Nanobody design against an Actinomycetes DUF402 domain-containing protein

Target sequence: MTRWFRTYWDEEDIWFYFEVDADGWVNRQVELRGPDGIPIVAASLTEWQQAQAAGRLSQYEATYGLTAESPVQEWDGYEPHALTAAEFEDVWNRARRHLRSNH

Starting nanobody sequence: QVQLQESGGGVVGPGGSLRLACAFSGRTFIIKAMAWFRQTPGEERDFVAAIRLGDGSTSYGDFVEGRFTITRDNAKNTVNLQMNFLKPEDTADYYCAASREVRVSEGGLYWGQGTQVTVSS

Predicted complex (target, then binder):
Amino acid sequence: MTRWFRTYWDEEDIWFYFEVDADGWVNRQVELRGPDGIPIVAASLTEWQQAQAAGRLSQYEATYGLTAESPVQEWDGYEPHALTAAEFEDVWNRARRHLRSNH
Amino acid sequence: QVQLQESGGGVVGPGGSLRLACAFSGRTFIIKAMAWFRQTPGEERDFVAAIRLGDGSTSYGDFVEGRFTITRDNAKNTVNLQMNFLKPEDTADYYCAASREVRVSEGGLYWGQGTQVTVSS
């Protein structure tokens, strides 16, 4: 079952938002930096794979970033805060609009 | 934050083999690549090998000449360096590094404490 959560990285002042599949892999990821929550990453694993297959990976990563490159069961050193699907979707849509407009 | 611990160093004769391991823990979700560097006293750290966690792609320093292999254990937060056909000039402190960037040359590095490799006749 898909699940959603966020966690904070205090060294860089970044909130990470994750959509995670049943196997523990991140499908979509958002990163918001600073007190104003400025989006810096809003990436989809599916889109990343499509960009790789199309030879456009560098452009995709420059615009939207990338998702975590390991499954959640391998992670440690974080405190997850659960989100609803709707809460994640709102953050995703805002971040995608921001990054698309400012690239 | 991200913590790294190397192991597997030691003393070996020329032509011998060693296997180094690096366990990483902490905020592991921020890490995109792992690497090995080496250093002799008074010199800068030399790049040995790197692996990108997402796709498993690897790169090596020119002096490796096919003798070393970097691998990742997917069931563990561990990266290994298999070193074969060791030469006296491979004697150094070997450091594990974890990078927030997909290429270790772009910075964002966290370092281990090092493990000594000595190749002596």

The site combines an aromatic patch on the target (W9, F16, F18, W75, Y78) with many acidic residues, including E11, E12, E31, E61, E69, E74 and D76. The starting binder lays CDR1 across the aromatic patch, CDR2 beside target E61 and E69, and CDR3 near target W9. Numbering is sequential along each chain, with no antibody scheme, and substitutions always refer to the binder. All structures and binding outcomes here are computed from models, not measured.

1. When G26L+K32F is introduced into the starting design, predicted binding declines sharply. In CDR1, G26 makes a backbone hydrogen bond to target D76, and K32 rests on target L66. The variant has no reliable pose. Either added bulk or the lost lysine charge could be responsible.

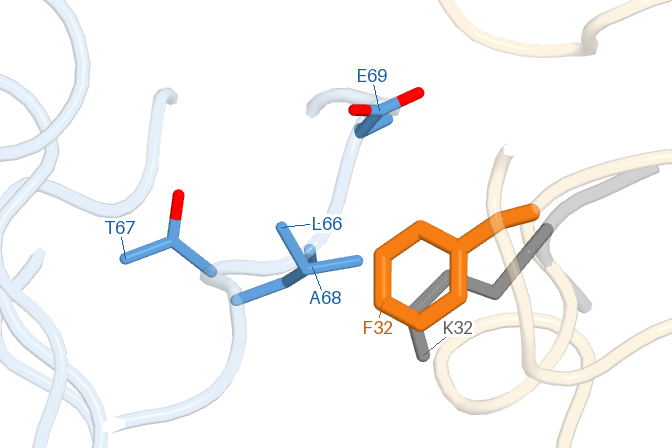
K32F near target L66, A68 and E69, with the old side chain gray, the new one orange and target residues blue. Only one of the repeated predictions is pictured each time, with dashes for its possible hydrogen bonds; the text counts only contacts that most of the models share.

2. In this binder, F29Y+V102E reduces predicted binding. F29 in CDR1 nestles among target T7, F16, F18, W75 and Y78, while V102 in CDR3 only grazes target L66. The model cannot place the variant with confidence. A hydroxyl may suit the largely nonpolar pocket poorly, but a new carboxylate near an acidic surface is also suspect.

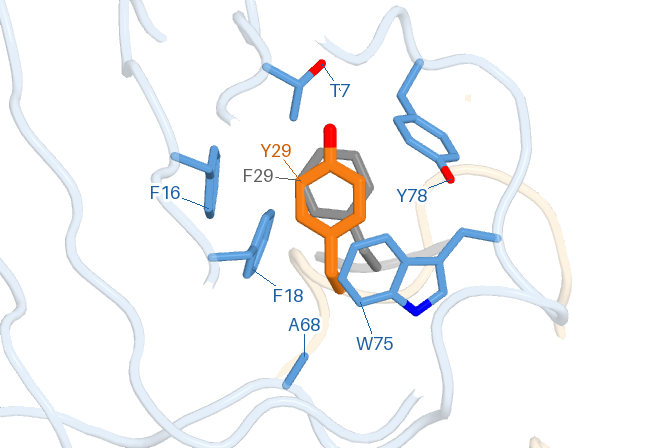
F29Y with target T7, F16, F18, W75 and Y78.

3. Predicted binding strength for the D55E+R100N variant seems far higher than for the starting design. D55 in CDR2 has no stable contact, whereas the longer E55 reaches target L57 and hydrogen-bonds to target S58 and, through its backbone, to target E61, despite their like charges. In CDR3, N100 stays against target W9 but gives up arginine's salt bridge to target E12. Binder K32 and R72 gain salt bridges to target E31 and E69, so the gain may reflect better seating overall. This becomes the best design so far.

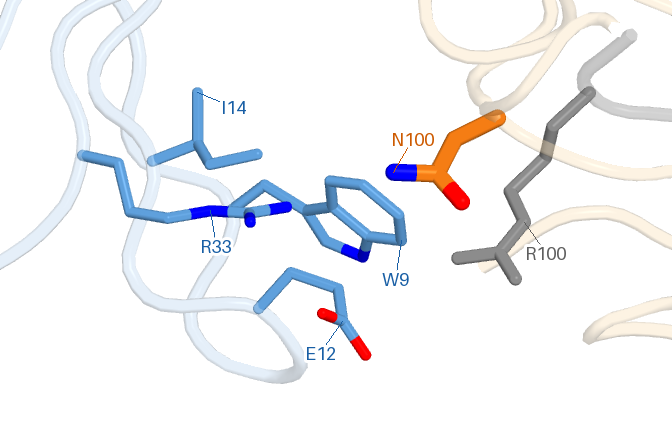
R100N with target W9, E12, I14 and R33.

4. With G26I+F29D, the binder likely ranks far below the best design so far. No dependable pose remains to show G26's backbone bond to target D76 or F29's aromatic packing. Burying aspartate among aromatic rings should be costly, and branched isoleucine may also strain the loop.

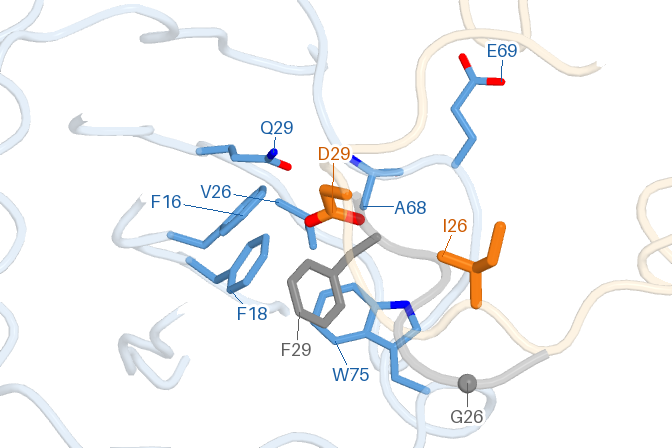
G26I+F29D laid onto the earlier design's pose, with target F16, F18, Q29 and W75.

5. When R27M+G54A is introduced, predicted binding holds steady. M27 in CDR1 loses arginine's salt bridge to target E11, keeps the backbone bond to target D76, and adds packing on target W9. A54 in CDR2 trades glycine's backbone bond to target E69 for packing on target W48 and E69, while binder E55 loses its hydrogen bonds. Gains and losses may cancel, and neither substitution is kept.

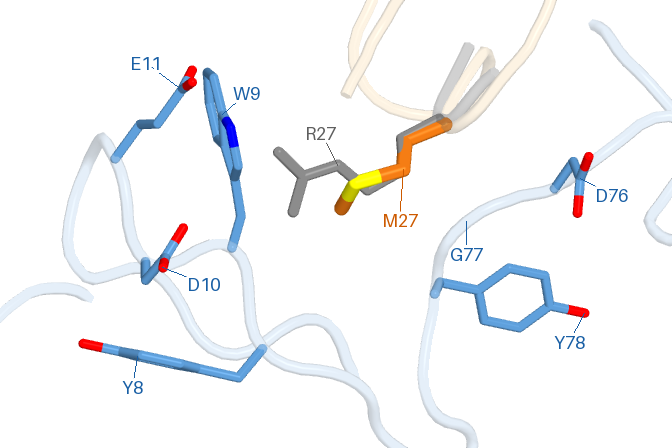
R27M with target W9, E11, D76, G77 and Y78.

6. In this binder, G54S+E55D is predicted to reduce binding. S54 lies against target W48 and E69 without glycine's backbone bond. The shorter D55 only brushes target W48, Q52 and L57, and binder R72 loses its salt bridge to target E69. This fits a benefit from glutamate's reach, although serine may share the blame.

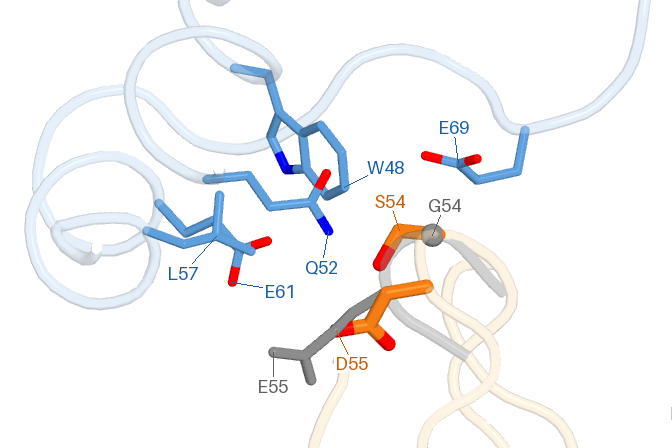
G54S+E55D near target W48, L57, E61 and E69, with the old binder laid onto the new pose.

7. Modelled binding for the G26N+G54F variant seems far weaker than for the best design so far. N26 and F54 still make backbone bonds to target D76 and E69, and the new ring meets target W25. The pose shifts, however: binder T28 loses its bond to target S70, and binder E55 leaves target L57 and S58. Larger side chains at these glycines may push the loops out of place, and new salt bridges from binder R27 and R52 evidently do not compensate.

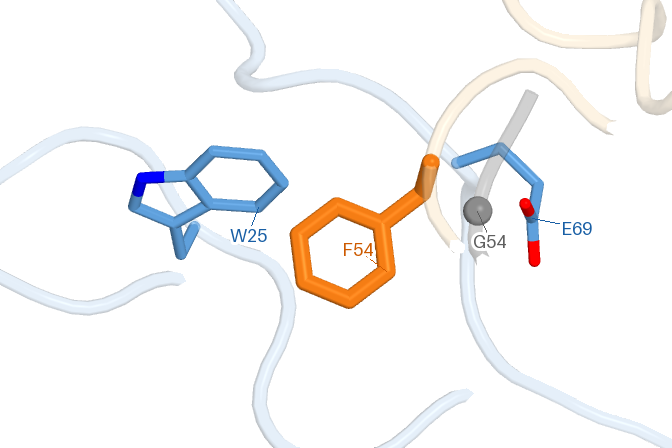
G54F with target W25 and E69, the old binder laid onto the new pose.

8. With F29R+G54K, the binder is expected to rank well beneath the best design so far, and its placement is uncertain. Positive charge might seem suited to an acidic target, but F29 occupies an aromatic pocket, and lysine puts a long chain where G54's backbone meets target E69. Local fit probably matters more than overall charge.

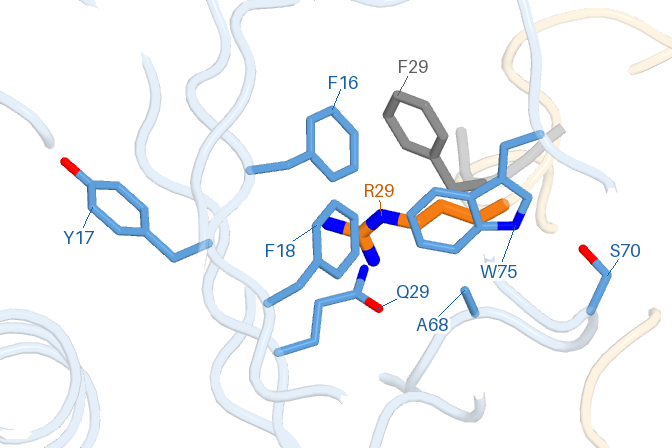
F29R laid onto the earlier design's pose, with target F16, F18, Q29 and W75.

9. When F29V+G54A is introduced, computed binding falls steeply, leaving no trustworthy pose. Since G54A is tolerated alongside R27M in variant 5, F29V is the likelier cause. Valine is nonpolar but probably too short to span the pocket from target F16 and F18 to W75 and Y78.

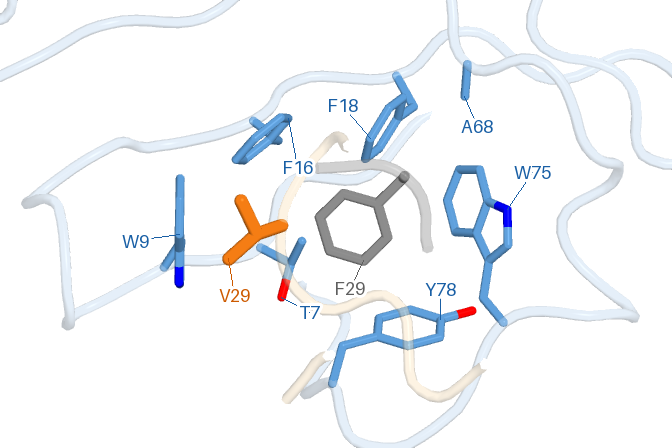
F29V laid onto the earlier design's pose, with target T7, F16, F18, W75 and Y78.

10. In this binder, F29L+Y110F greatly reduces predicted binding, and the model settles on no clear pose. Leucine lacks the flat ring that F29 sets among the target's aromatics. In CDR3, phenylalanine lacks the hydroxyl of Y110, which hydrogen-bonds to target W9 and E11. This pair alone cannot separate the effects.

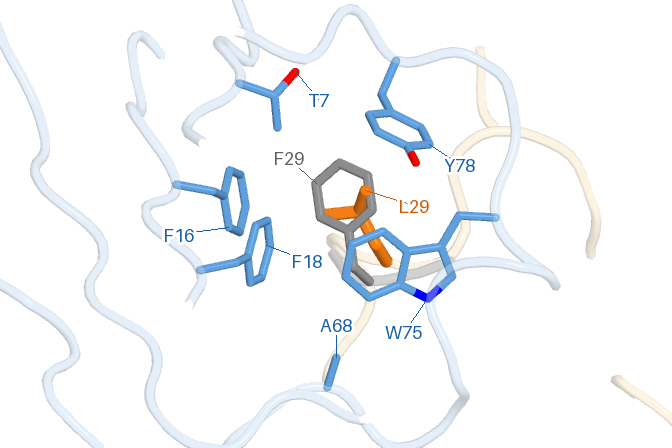
F29L with target T7, F16, F18, W75 and Y78.

11. Predicted binding for the I30L+K32T variant seems much weaker than for the best design so far. In CDR1, I30 sits on target W9 and F16, and K32 pairs with target E31 while lying on target L66. The variant cannot be placed reliably. Threonine cannot form that salt bridge, and leucine's different branching may fit the rings less well.

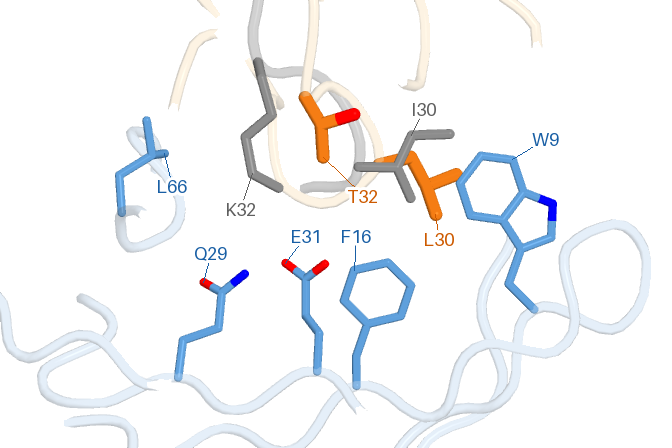
I30L+K32T with target W9, F16, E31 and L66.

12. With T28S+R52Y, the binder likely ranks far below the best design so far. S28 preserves threonine's hydrogen bond to target S70. In CDR2, Y52 replaces arginine's salt bridge to target E61 with a hydrogen bond and packing on target E61 and L66, and binder G54 loses its bond to target E69. The lost charge pair is the more apparent cause, though it is not isolated.

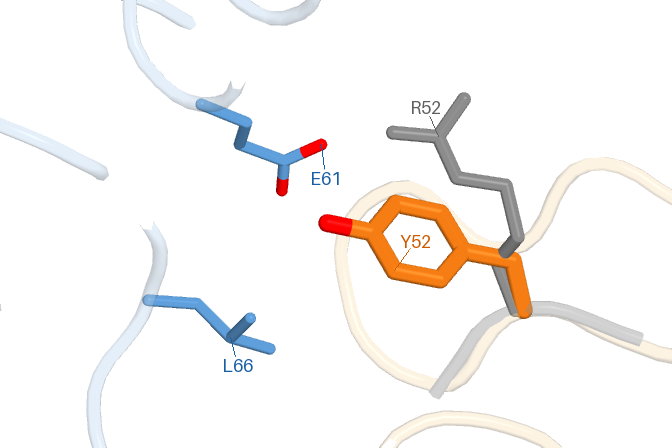
R52Y with target E61 and L66.

13. When T28Y+F29K is introduced, predicted binding drops heavily, with no credible pose. Tyrosine is probably too large to reproduce T28's bond to target S70, and lysine brings a charge to F29's aromatic pocket.

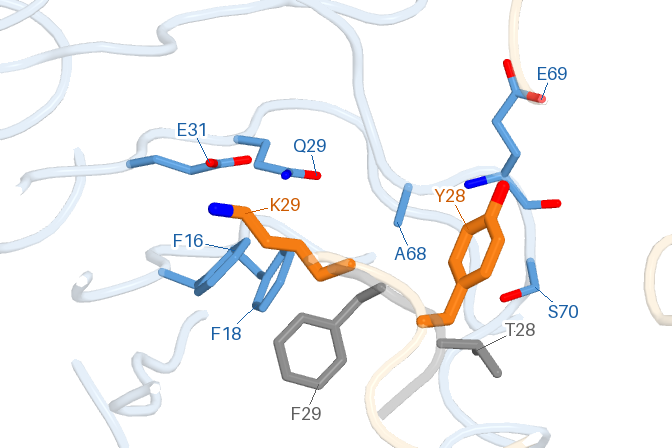
T28Y+F29K laid onto the earlier design's pose, with target F16, F18, E69 and S70.

14. In this binder, R27Q+Y110F boosts predicted binding. Q27 gives up the salt bridge to target E11 and packing on target Y78, keeps the backbone bond to target D76, and adds a hydrogen bond to the backbone of target G77. F110 stays on target W9 without tyrosine's hydrogen bonds. Those bonds thus look dispensable, which points to F29L as the problem in variant 10. Both substitutions enter the best design so far.

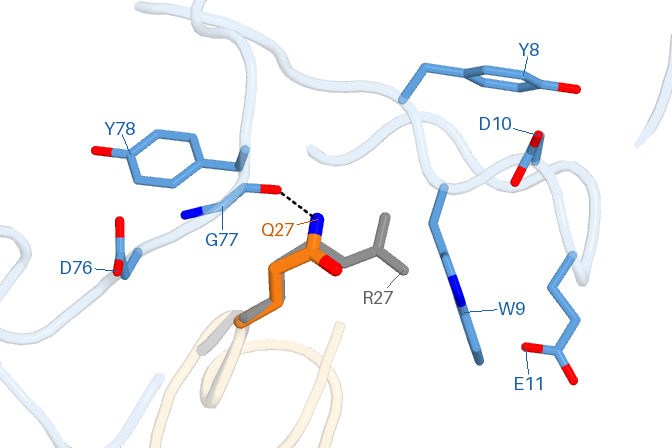
R27Q with target W9, E11, D76, G77 and Y78.

15. Computed binding strength for the I30R+L109D variant seems far lower than for the best design so far. R30 stays on target W9 and gains a salt bridge to target E11, but loses isoleucine's contact with target F16. Position 109 in CDR3 has no lasting contact before or after, yet neighboring F110 comes off target W9. The new charge pair apparently cannot offset the lost nonpolar packing or the added aspartate.

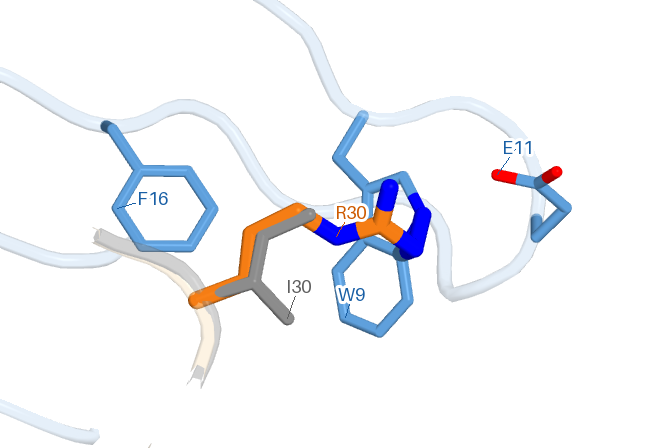
I30R with target W9, E11 and F16.

16. With G54T+L109V, the binder is predicted to rank below the best design so far. V109 gains contact with target W9, and T54 packs against target L66 and E69 in place of glycine's backbone bond. Binder E55 moves from target L57 and E61 toward W48, suggesting that threonine's bulk disturbs CDR2.

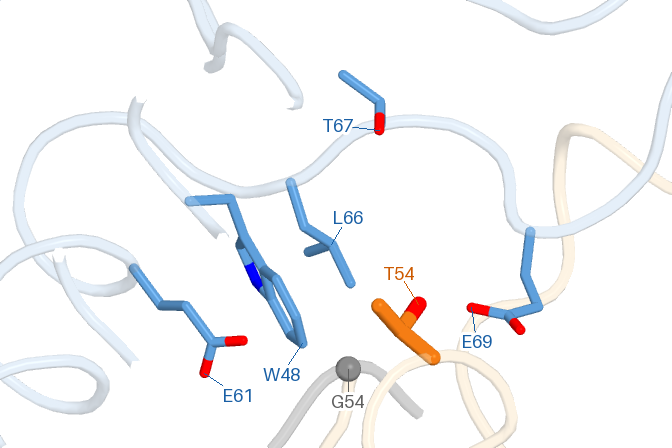
G54T with target W48, E61, L66 and E69.

17. When L53Y+F110Y is introduced, predicted binding improves. In CDR2, L53 only skims target E61, L66 and E69, whereas Y53 lays its ring on E69. Framework N74 of the binder also gains a hydrogen bond to that residue's backbone. The restored Y110 packs on target W9 without recovering its earlier hydrogen bonds, so L53Y is the more plausible contributor. Both substitutions are kept.

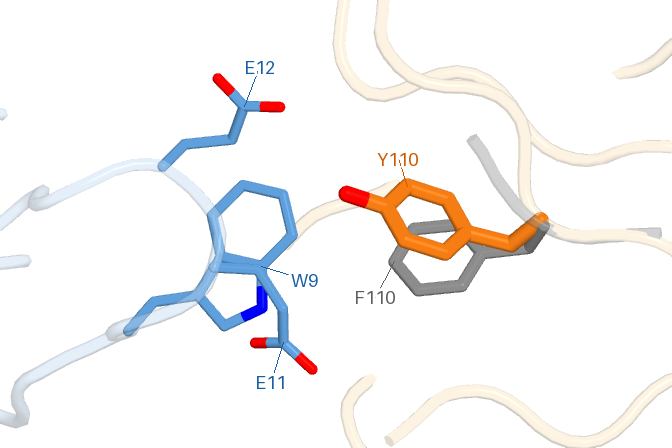
F110Y with target W9, E11 and E12.

Variant 17 is the best design overall. It carries R27Q+L53Y+D55E+R100N relative to the start, has a confidently modelled interface, and is predicted to bind far better.

Final sequence: QVQLQESGGGVVGPGGSLRLACAFSGQTFIIKAMAWFRQTPGEERDFVAAIRYGEGSTSYGDFVEGRFTITRDNAKNTVNLQMNFLKPEDTADYYCAASNEVRVSEGGLYWGQGTQVTVSS

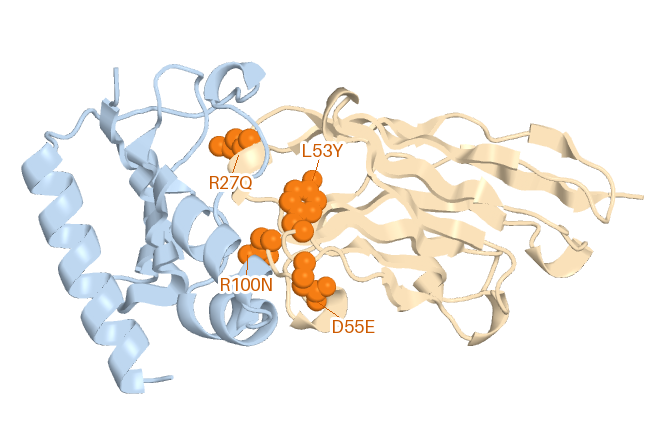
The final complex, with the target pale blue, the binder pale orange and side chains that differ from the start as orange spheres.

The predictions favor a CDR1 anchor, with F29 in the target's aromatic pocket and I30 on target W9 and F16. Every variant replacing F29 fares worse, although each carries a second substitution. Around this anchor, they favor binder G26 and Q27 against the backbone of target D76 and G77, T28 at target S70, and positive side chains at 32, 52 and 72 facing target E31, E61 and E69. CDR2 does best with tyrosine at 53, glycine at 54 (alanine appears tolerated) and glutamate at 55. In CDR3, N100 and an aromatic ring at 110 cover target W9.

The predictions discourage bulk at binder positions 26 and 54, charge at 29 and 30, and removal of K32 or R52. Extra salt bridges are not a goal in themselves: the arginines at 27 and 100 both give way to neutral amides in variants with better predicted binding.